An aspartate in a loop between two strands is the landmark of this site, and the starting nanobody meets it with both its framework and CDR2. The target is a Leptospiraceae protein, the ferredoxin component of benzene 1,2-dioxygenase.

Target sequence: MSFRKLAKLSEIENGKVKVIETRYNRIGITSLDGNIYAFEDVCTHDGEAISEGELCGDVITCPRHEAQFSIKTGKALCMPAVENLPVYPVRIVDDSVEVDLED

Starting nanobody: QVQLQESGGGLVQAGSSLRLACAATGSISNILNMGWYRQAPGKQRGMVAIIFRAGVTQYADSVKGRFTISRDNAKNTVYLQMNSLKPEDTATYYCHALKSLGGGYRNDVEHYWGQGTQVTVSS

A model of the two together, with the target as the first chain:
Amino acid sequence: MSFRKLAKLSEIENGKVKVIETRYNRIGITSLDGNIYAFEDVCTHDGEAISEGELCGDVITCPRHEAQFSIKTGKALCMPAVENLPVYPVRIVDDSVEVDLED
Amino acid sequence: QVQLQESGGGLVQAGSSLRLACAATGSISNILNMGWYRQAPGKQRGMVAIIFRAGVTQYADSVKGRFTISRDNAKNTVYLQMNSLKPEDTATYYCHALKSLGGGYRNDVEHYWGQGTQVTVSS
Repeated sequence: MSFRKLAKLSEIENGKVKVIETRYNRIGITSLDGNIYAFEDVCTHDGEAISEGELCGDVITCPRHEAQFSIKTGKALCMPAVENLPVYPVRIVDDSVEVDLED
Repeated sequence: QVQLQESGGGLVQAGSSLRLACAATGSISNILNMGWYRQAPGKQRGMVAIIFRAGVTQYADSVKGRFTISRDNAKNTVYLQMNSLKPEDTATYYCHALKSLGGGYRNDVEHYWGQGTQVTVSS
């Protein structure tokens, strides 16, 4: 367990994905109705970034293959995606968004 | 276990102002943010404004510069000042609170909704 500050809360816009690169991860962070979600910026179908895909509610759609994932649970929602999208625990400490990149 | 009571809606002409209020009662510790959402007939409920515990605010693009969310901590009440109202602002406005137990490995949250207050803006 290793919560790390990745962003300020003021940098997170509702319904938009902010991308943060760490040494080993590329993380998308978004706000949905005041709740903050963090996920790996990857389409598990083709390995490319998913952050430029359409975010409609809590579903993000891969721009290349239209694979869809829940950003709340990571669950793949249609046939082109084989594996779930990695999602990460988030907490808010004062004005900081902290993410548990785990391992 | 959180109760939200909205007030301040009504029928007004375009260009007018209204101020909505939302009082929170019950188990109100650990509320992370409160906000306003609106739903017009045939449309999905959408975010209007959110105020976080640290004072950070978020607004829908369609209301920026016209609406202001604020908080009175002594009354556990959040206000939405709505200026320069347009017919497009006509909707049921719902108060929302997001409650968490605080830190940990997940954002374990509970969503609480008011019953809504109608805002109607006539041209």

All structures and changes in binding described here come from computation, not experiment. Numbering runs sequentially along each chain, not by an antibody scheme.

That aspartate is the target's Asp33. The binder's Ile50 and Tyr37 rest against it, and Tyr37 hydrogen-bonds to its backbone. Nearby, the binder's Asn33 and Gln58 bond to the backbones of target Gly34 and Ile12. Each step mutates the template, meaning the best design so far, and every mutation is in the binder.

The first step pairs L98Y with N107Y in CDR3. Leu98 lies against target Asn35, while Asn107 has no steady partner. The variant is a poorer predicted binder and cannot be placed reliably on the target. A tyrosine may be too bulky at either position.

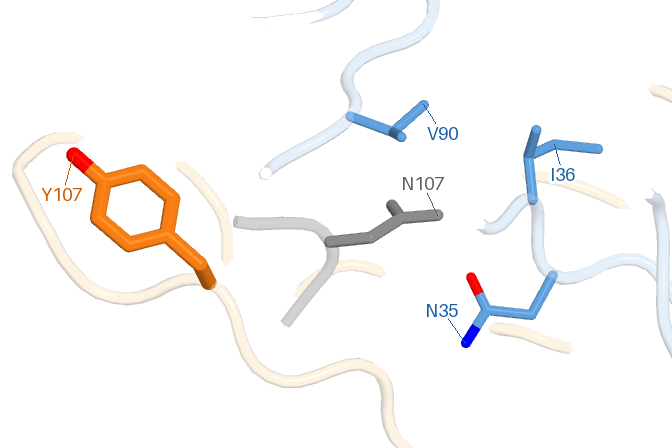
N107Y is overlaid on the template's pose near target Asn35, Ile36 and Val90, with the old side chain gray, the new one orange and target residues blue. Here and below, any dashes link polar atoms that lie close in one sampled model; some don't hold up in repeat predictions, and the text doesn't count them.

Next come N33V, L98Y and N107V. Asn33 bonds to target Gly34, Leu98 meets Asn35, and Asn107 makes no lasting contact. This too is a poorer predicted binder, with an uncertain binding mode. Valine cannot replace the asparagine's side-chain hydrogen bonding, though Tyr98 is also a suspect.

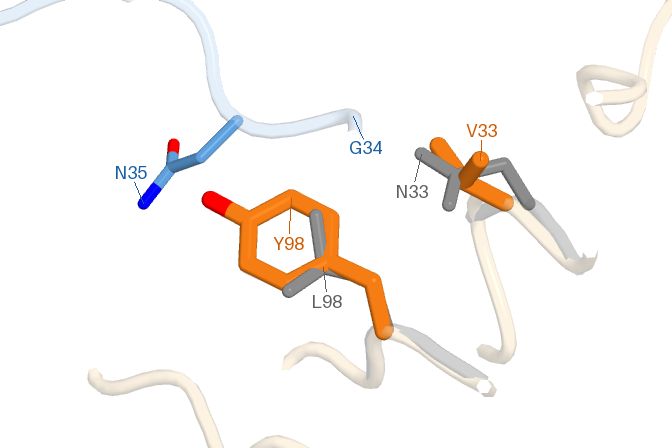
L98Y and N33V are overlaid on the template's pose beside target Gly34 and Asn35.

N107V and V109N then alter the unengaged Asn107 and Val109, which grazes target Asn35. The result is a poorer predicted binder with no dependable pose. Such slight contacts do not explain the loss; perhaps the loop changes shape.

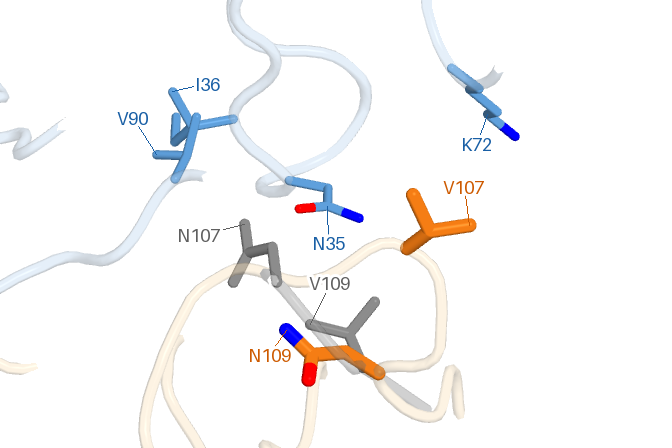
N107V and V109N are overlaid on the template's pose near target Asn35, Ile36 and Val90.

The following step combines I50R, L98G and G104N. Ile50 sits on target Asp33, Leu98 on Asn35, and Gly104 brushes Arg91. Together they make a poorer predicted binder whose placement is unresolved. Arginine might seem a natural partner for Asp33, but it may not fit here, and Gly98 gives up a packing side chain.

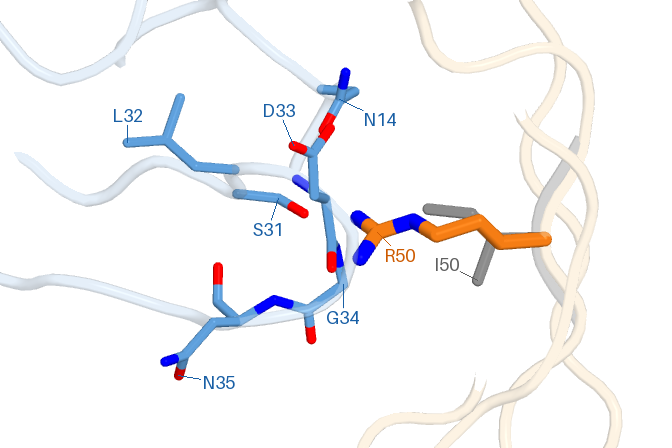
I50R is overlaid on the template's pose by target Asn14, Asp33 and Gly34.

L98F and Y105F put phenylalanines in place of Leu98, against target Asn35, and Tyr105, lightly touching Val90. Again the variant is a poorer predicted binder without a trustworthy pose. Position 98 may lack room for a ring, although it never changes alone.

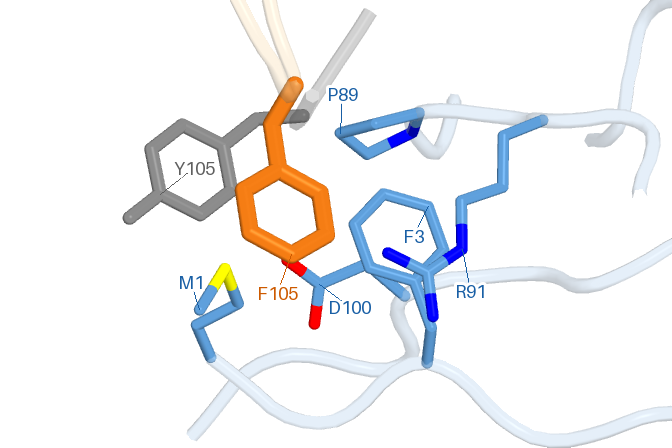
Y105F is overlaid on the template's pose near target Phe3, Pro89 and Arg91.

G103D and G104V add side chains to CDR3, where Gly103 has no steady contact and Gly104 skims target Arg91. This design is a better predicted binder and becomes the template. Val104 packs against target Phe3, Asp103 just reaches Arg91, and the binder's Arg106 gains a backbone hydrogen bond to Asn35, while its Val56 leaves Ser10. A stiffer loop and an acid near Arg91 could both help.

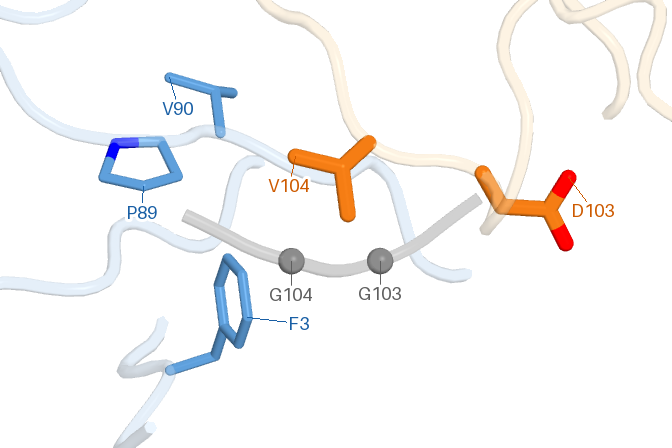
G104V and G103D appear near target Phe3, Pro89 and Val90, with the old binder overlaid on the new pose.

N33T and F52Q address CDR1 and CDR2. Asn33 bonds to target Gly34, and Phe52 nestles against Leu9 and Ile36. The pair gives a far poorer predicted binder, with no clear docking position. A polar glutamine is probably a bad substitute for a ring on this hydrophobic patch.

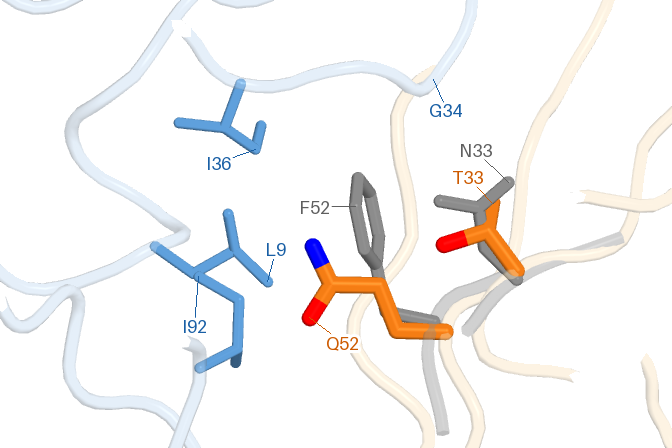
F52Q and N33T are overlaid on the template's pose among target Leu9, Gly34, Ile36 and Ile92.

Y105Q and R106L follow. In this template Tyr105 lies across target Asn35, Ile36, Val90 and Ile92 and pairs its backbone with Val90, while the backbone of Arg106 bonds to Asn35. Despite those ties, the variant is a better predicted binder, and both mutations are kept. Gln105 only grazes Val90, and Leu106 grazes Asn35 and Val90. However, the binder's Phe52 trades Ile36 for Gly34 and Ile92, and Val56 regains Ser10, so the benefit may lie in how CDR2 settles.

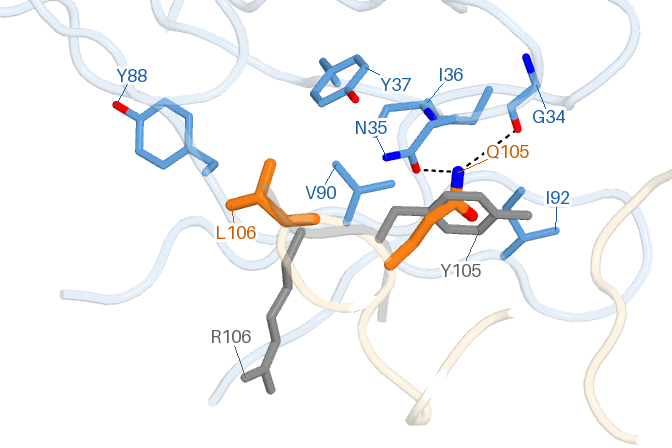
Y105Q and R106L are shown with target Asn35, Ile36, Val90 and Ile92.

The next step makes L32I, I50V and L106N. Leu32 has no steady partner, Ile50 rests on target Asp33, and Leu106 skims Asn35 and Val90. It yields a poorer predicted binder. Asn106 contacts target Tyr37, Pro89 and Val90 and bonds to the backbones of Tyr88 and Val90, and Ile32 brushes Ile92. Yet the shorter Val50 leaves Asp33 and scarcely reaches Gly34, which may outweigh those gains.

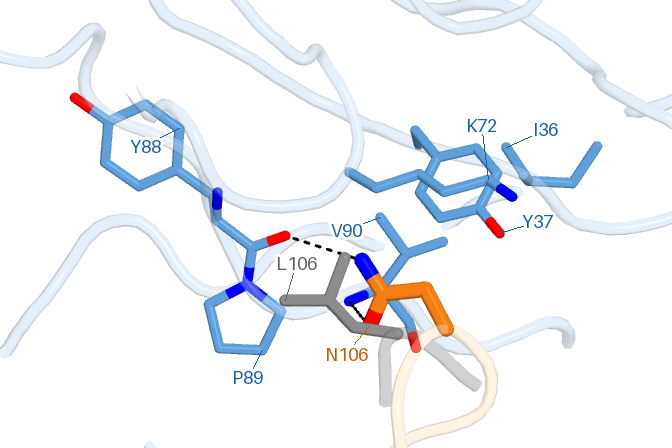
L106N is shown with target Tyr37, Tyr88, Pro89 and Val90.

F52Y and L106R change Phe52, seated on target Leu9, Gly34 and Ile92, and Leu106, in light contact with Asn35 and Val90. A far poorer predicted binder results, and its pose is unreliable. Earlier templates tolerated Arg106, so suspicion falls on the tyrosine hydroxyl in a nonpolar patch, though the altered loop may no longer suit arginine.

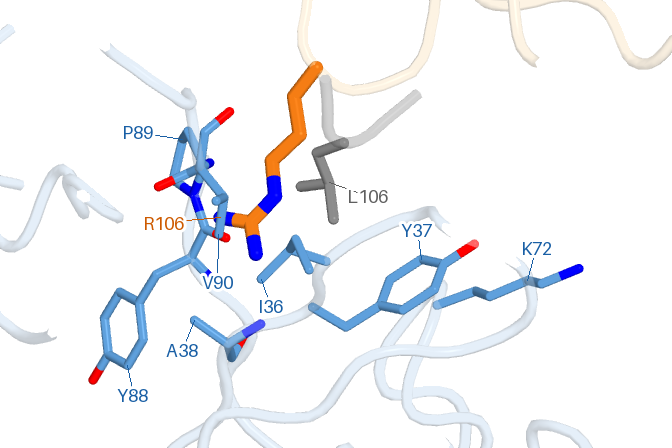
L106R is overlaid on the template's pose near target Ile36, Tyr37, Tyr88 and Val90.

H96N, V104G and V109T replace residues with only glancing contacts: His96 with target Asp33, Val104 with Phe3, Val90 and Arg91, and Val109 with Asn35. The combination is a better predicted binder and takes over as template. Asn96 has no steady contact, Gly104 brushes Arg91 and Ile92, and Thr109 still skims Asn35. These contacts hardly explain the gain, but Val104 is evidently dispensable.

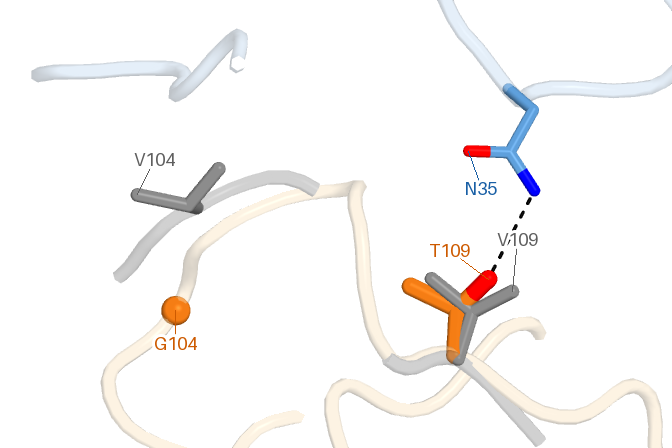
V104G and V109T appear with target Asn35, with the old binder overlaid on the new pose.

F52E, A54M and N107G come next. Phe52 covers target Leu9, Gly34 and Ile92, Ala54 meets Asp95, and Asn107 grazes Val90. This is a far poorer predicted binder that finds no convincing pose. Glutamate likely pays heavily for bringing charge to a hydrophobic surface near the target's Asp94 and Asp95.

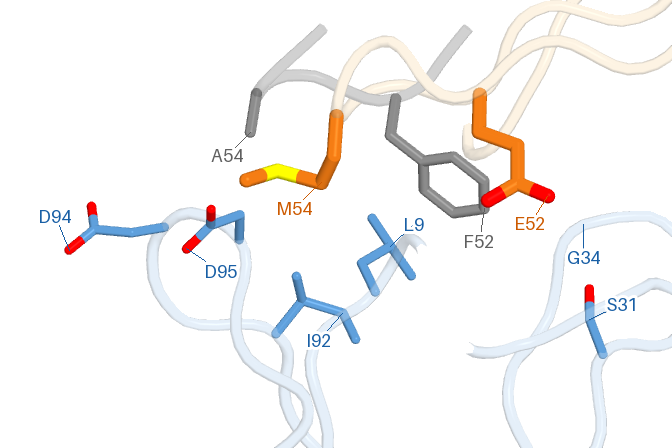
A54M and F52E are shown with target Leu9, Ile92, Asp94 and Asp95.

I50K and T109A replace Ile50, against target Asp33, and Thr109, at the edge of Asn35. They produce a far poorer predicted binder of uncertain orientation. As with arginine, a positive charge at 50 brings no evident reward, suggesting that shape matters more, although losing the threonine may contribute.

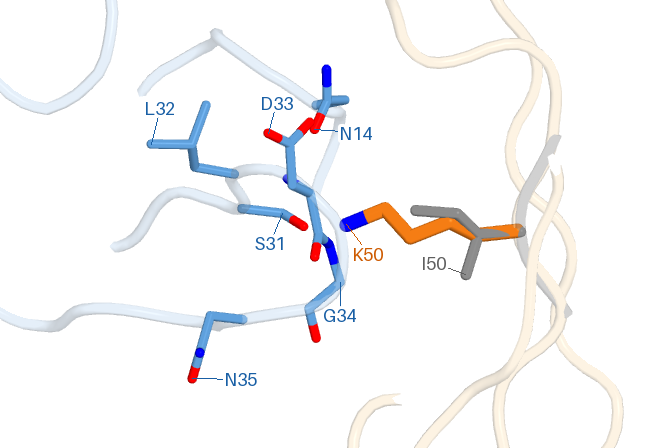
I50K is overlaid on the template's pose by target Asn14, Asp33 and Gly34.

Another step joins F52W, Q105Y and L106S. Phe52 occupies its patch on target Leu9, Gly34 and Ile92, and Gln105 lies on Phe3 and Arg91. Leu106 now packs against Ile36, Val90 and Ile92, pairing backbones with Val90. The variant is a poorer predicted binder. Trp52 adds Ile36, and Tyr105 keeps the glutamine's partners. Ser106 retains the pairing and bonds to Asn35 and Ile36, but no longer packs on Val90 or Ile92. The binder's Ile50 also loses Asp33, perhaps displaced by the larger ring.

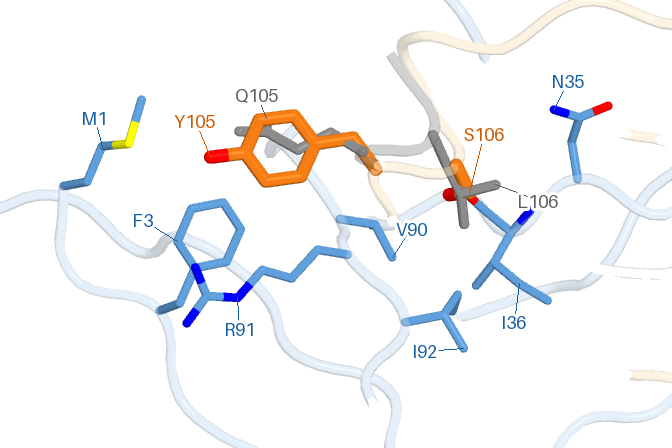
L106S and Q105Y are shown with target Phe3, Ile36, Val90 and Arg91.

N33T, I50L and G104Y change Asn33, bonded to target Gly34, Ile50, resting on Asp33, and Gly104, brushing Arg91 and Ile92. Here the outcome is a poorer predicted binder. Leu50 keeps Asp33, but Thr33 loses the hydrogen bond and Tyr104 finds no steady partner. The binder's Tyr37 also loses its bond to Asp33, and Leu106 its packing on Val90. Weaker anchoring to the target's loop is a plausible cause.

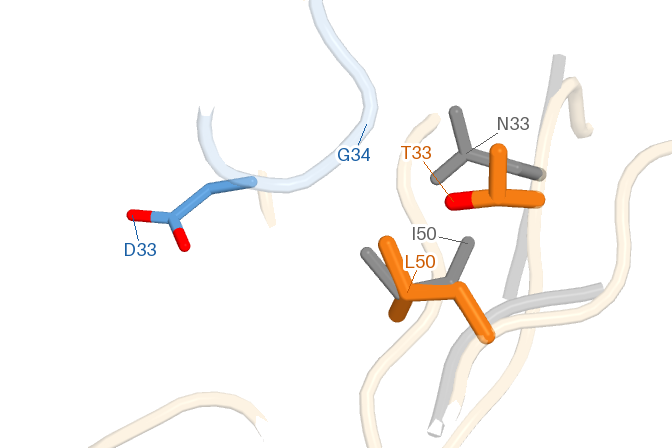
I50L and N33T are shown beside target Asp33 and Gly34.

I28T, R53S and L106T alter Ile28 and Arg53, neither in steady contact, and Leu106, which lies on target Ile36, Val90 and Ile92. The result is a better predicted binder and the new template. Thr28 and Ser53 remain unengaged. Thr106 keeps the backbone pairing with Val90 and the packing on Ile36 and Ile92, and adds a hydrogen bond to the Ile36 backbone. Its hydroxyl and methyl may combine the merits of serine and leucine, though the other mutations could help indirectly.

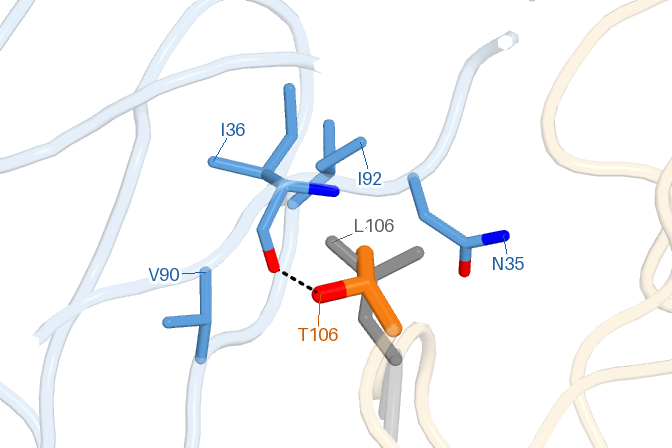
L106T is shown with target Asn35, Ile36, Val90 and Ile92.

This template is the best design overall and a far better predicted binder than the start, with a confidently modelled interface. It carries I28T, R53S, H96N, G103D, Y105Q, R106T and V109T, with position 104 back to glycine.

Final nanobody: QVQLQESGGGLVQAGSSLRLACAATGSTSNILNMGWYRQAPGKQRGMVAIIFSAGVTQYADSVKGRFTISRDNAKNTVYLQMNSLKPEDTATYYCNALKSLGDGQTNDTEHYWGQGTQVTVSS

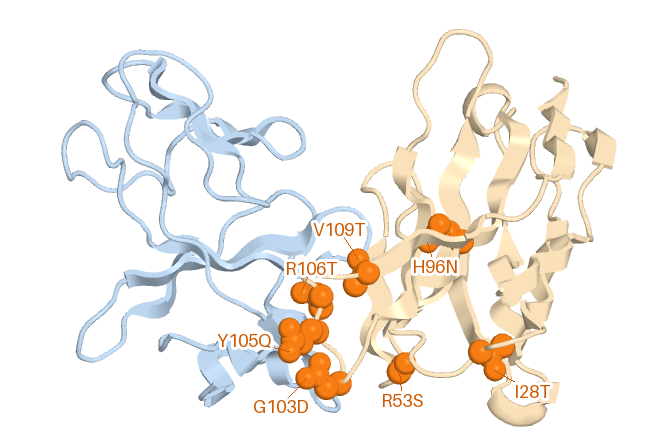
The final complex has the target in pale blue, the binder in pale orange and the side chains that differ from the start as orange spheres.

For this target, the predictions favor a binder that combines compact packing with hydrogen bonds to the target's backbone. At the loop from target Asp33 to Asn35, they favor Asn33 and Tyr37 as hydrogen-bonding partners, the branched nonpolar Ile50 and Leu98 for packing, and the small polar Thr109 to bond with Asn35. The patch formed by target Leu9, Gly34 and Ile92 is best served by the plain aromatic ring of Phe52.

In CDR3, they favor Gly104 and Thr106 pairing backbones with target Ile92 and Val90, the threonine both packing on and bonding to Ile36, and Gln105 lying against Phe3. Since mutations always came in groups, individual preferences remain inferences. The predictions argue against long positive side chains at binder position 50, polar or larger ones at 52, rings or glycine at 98, and replacing Asn33 or Asn107.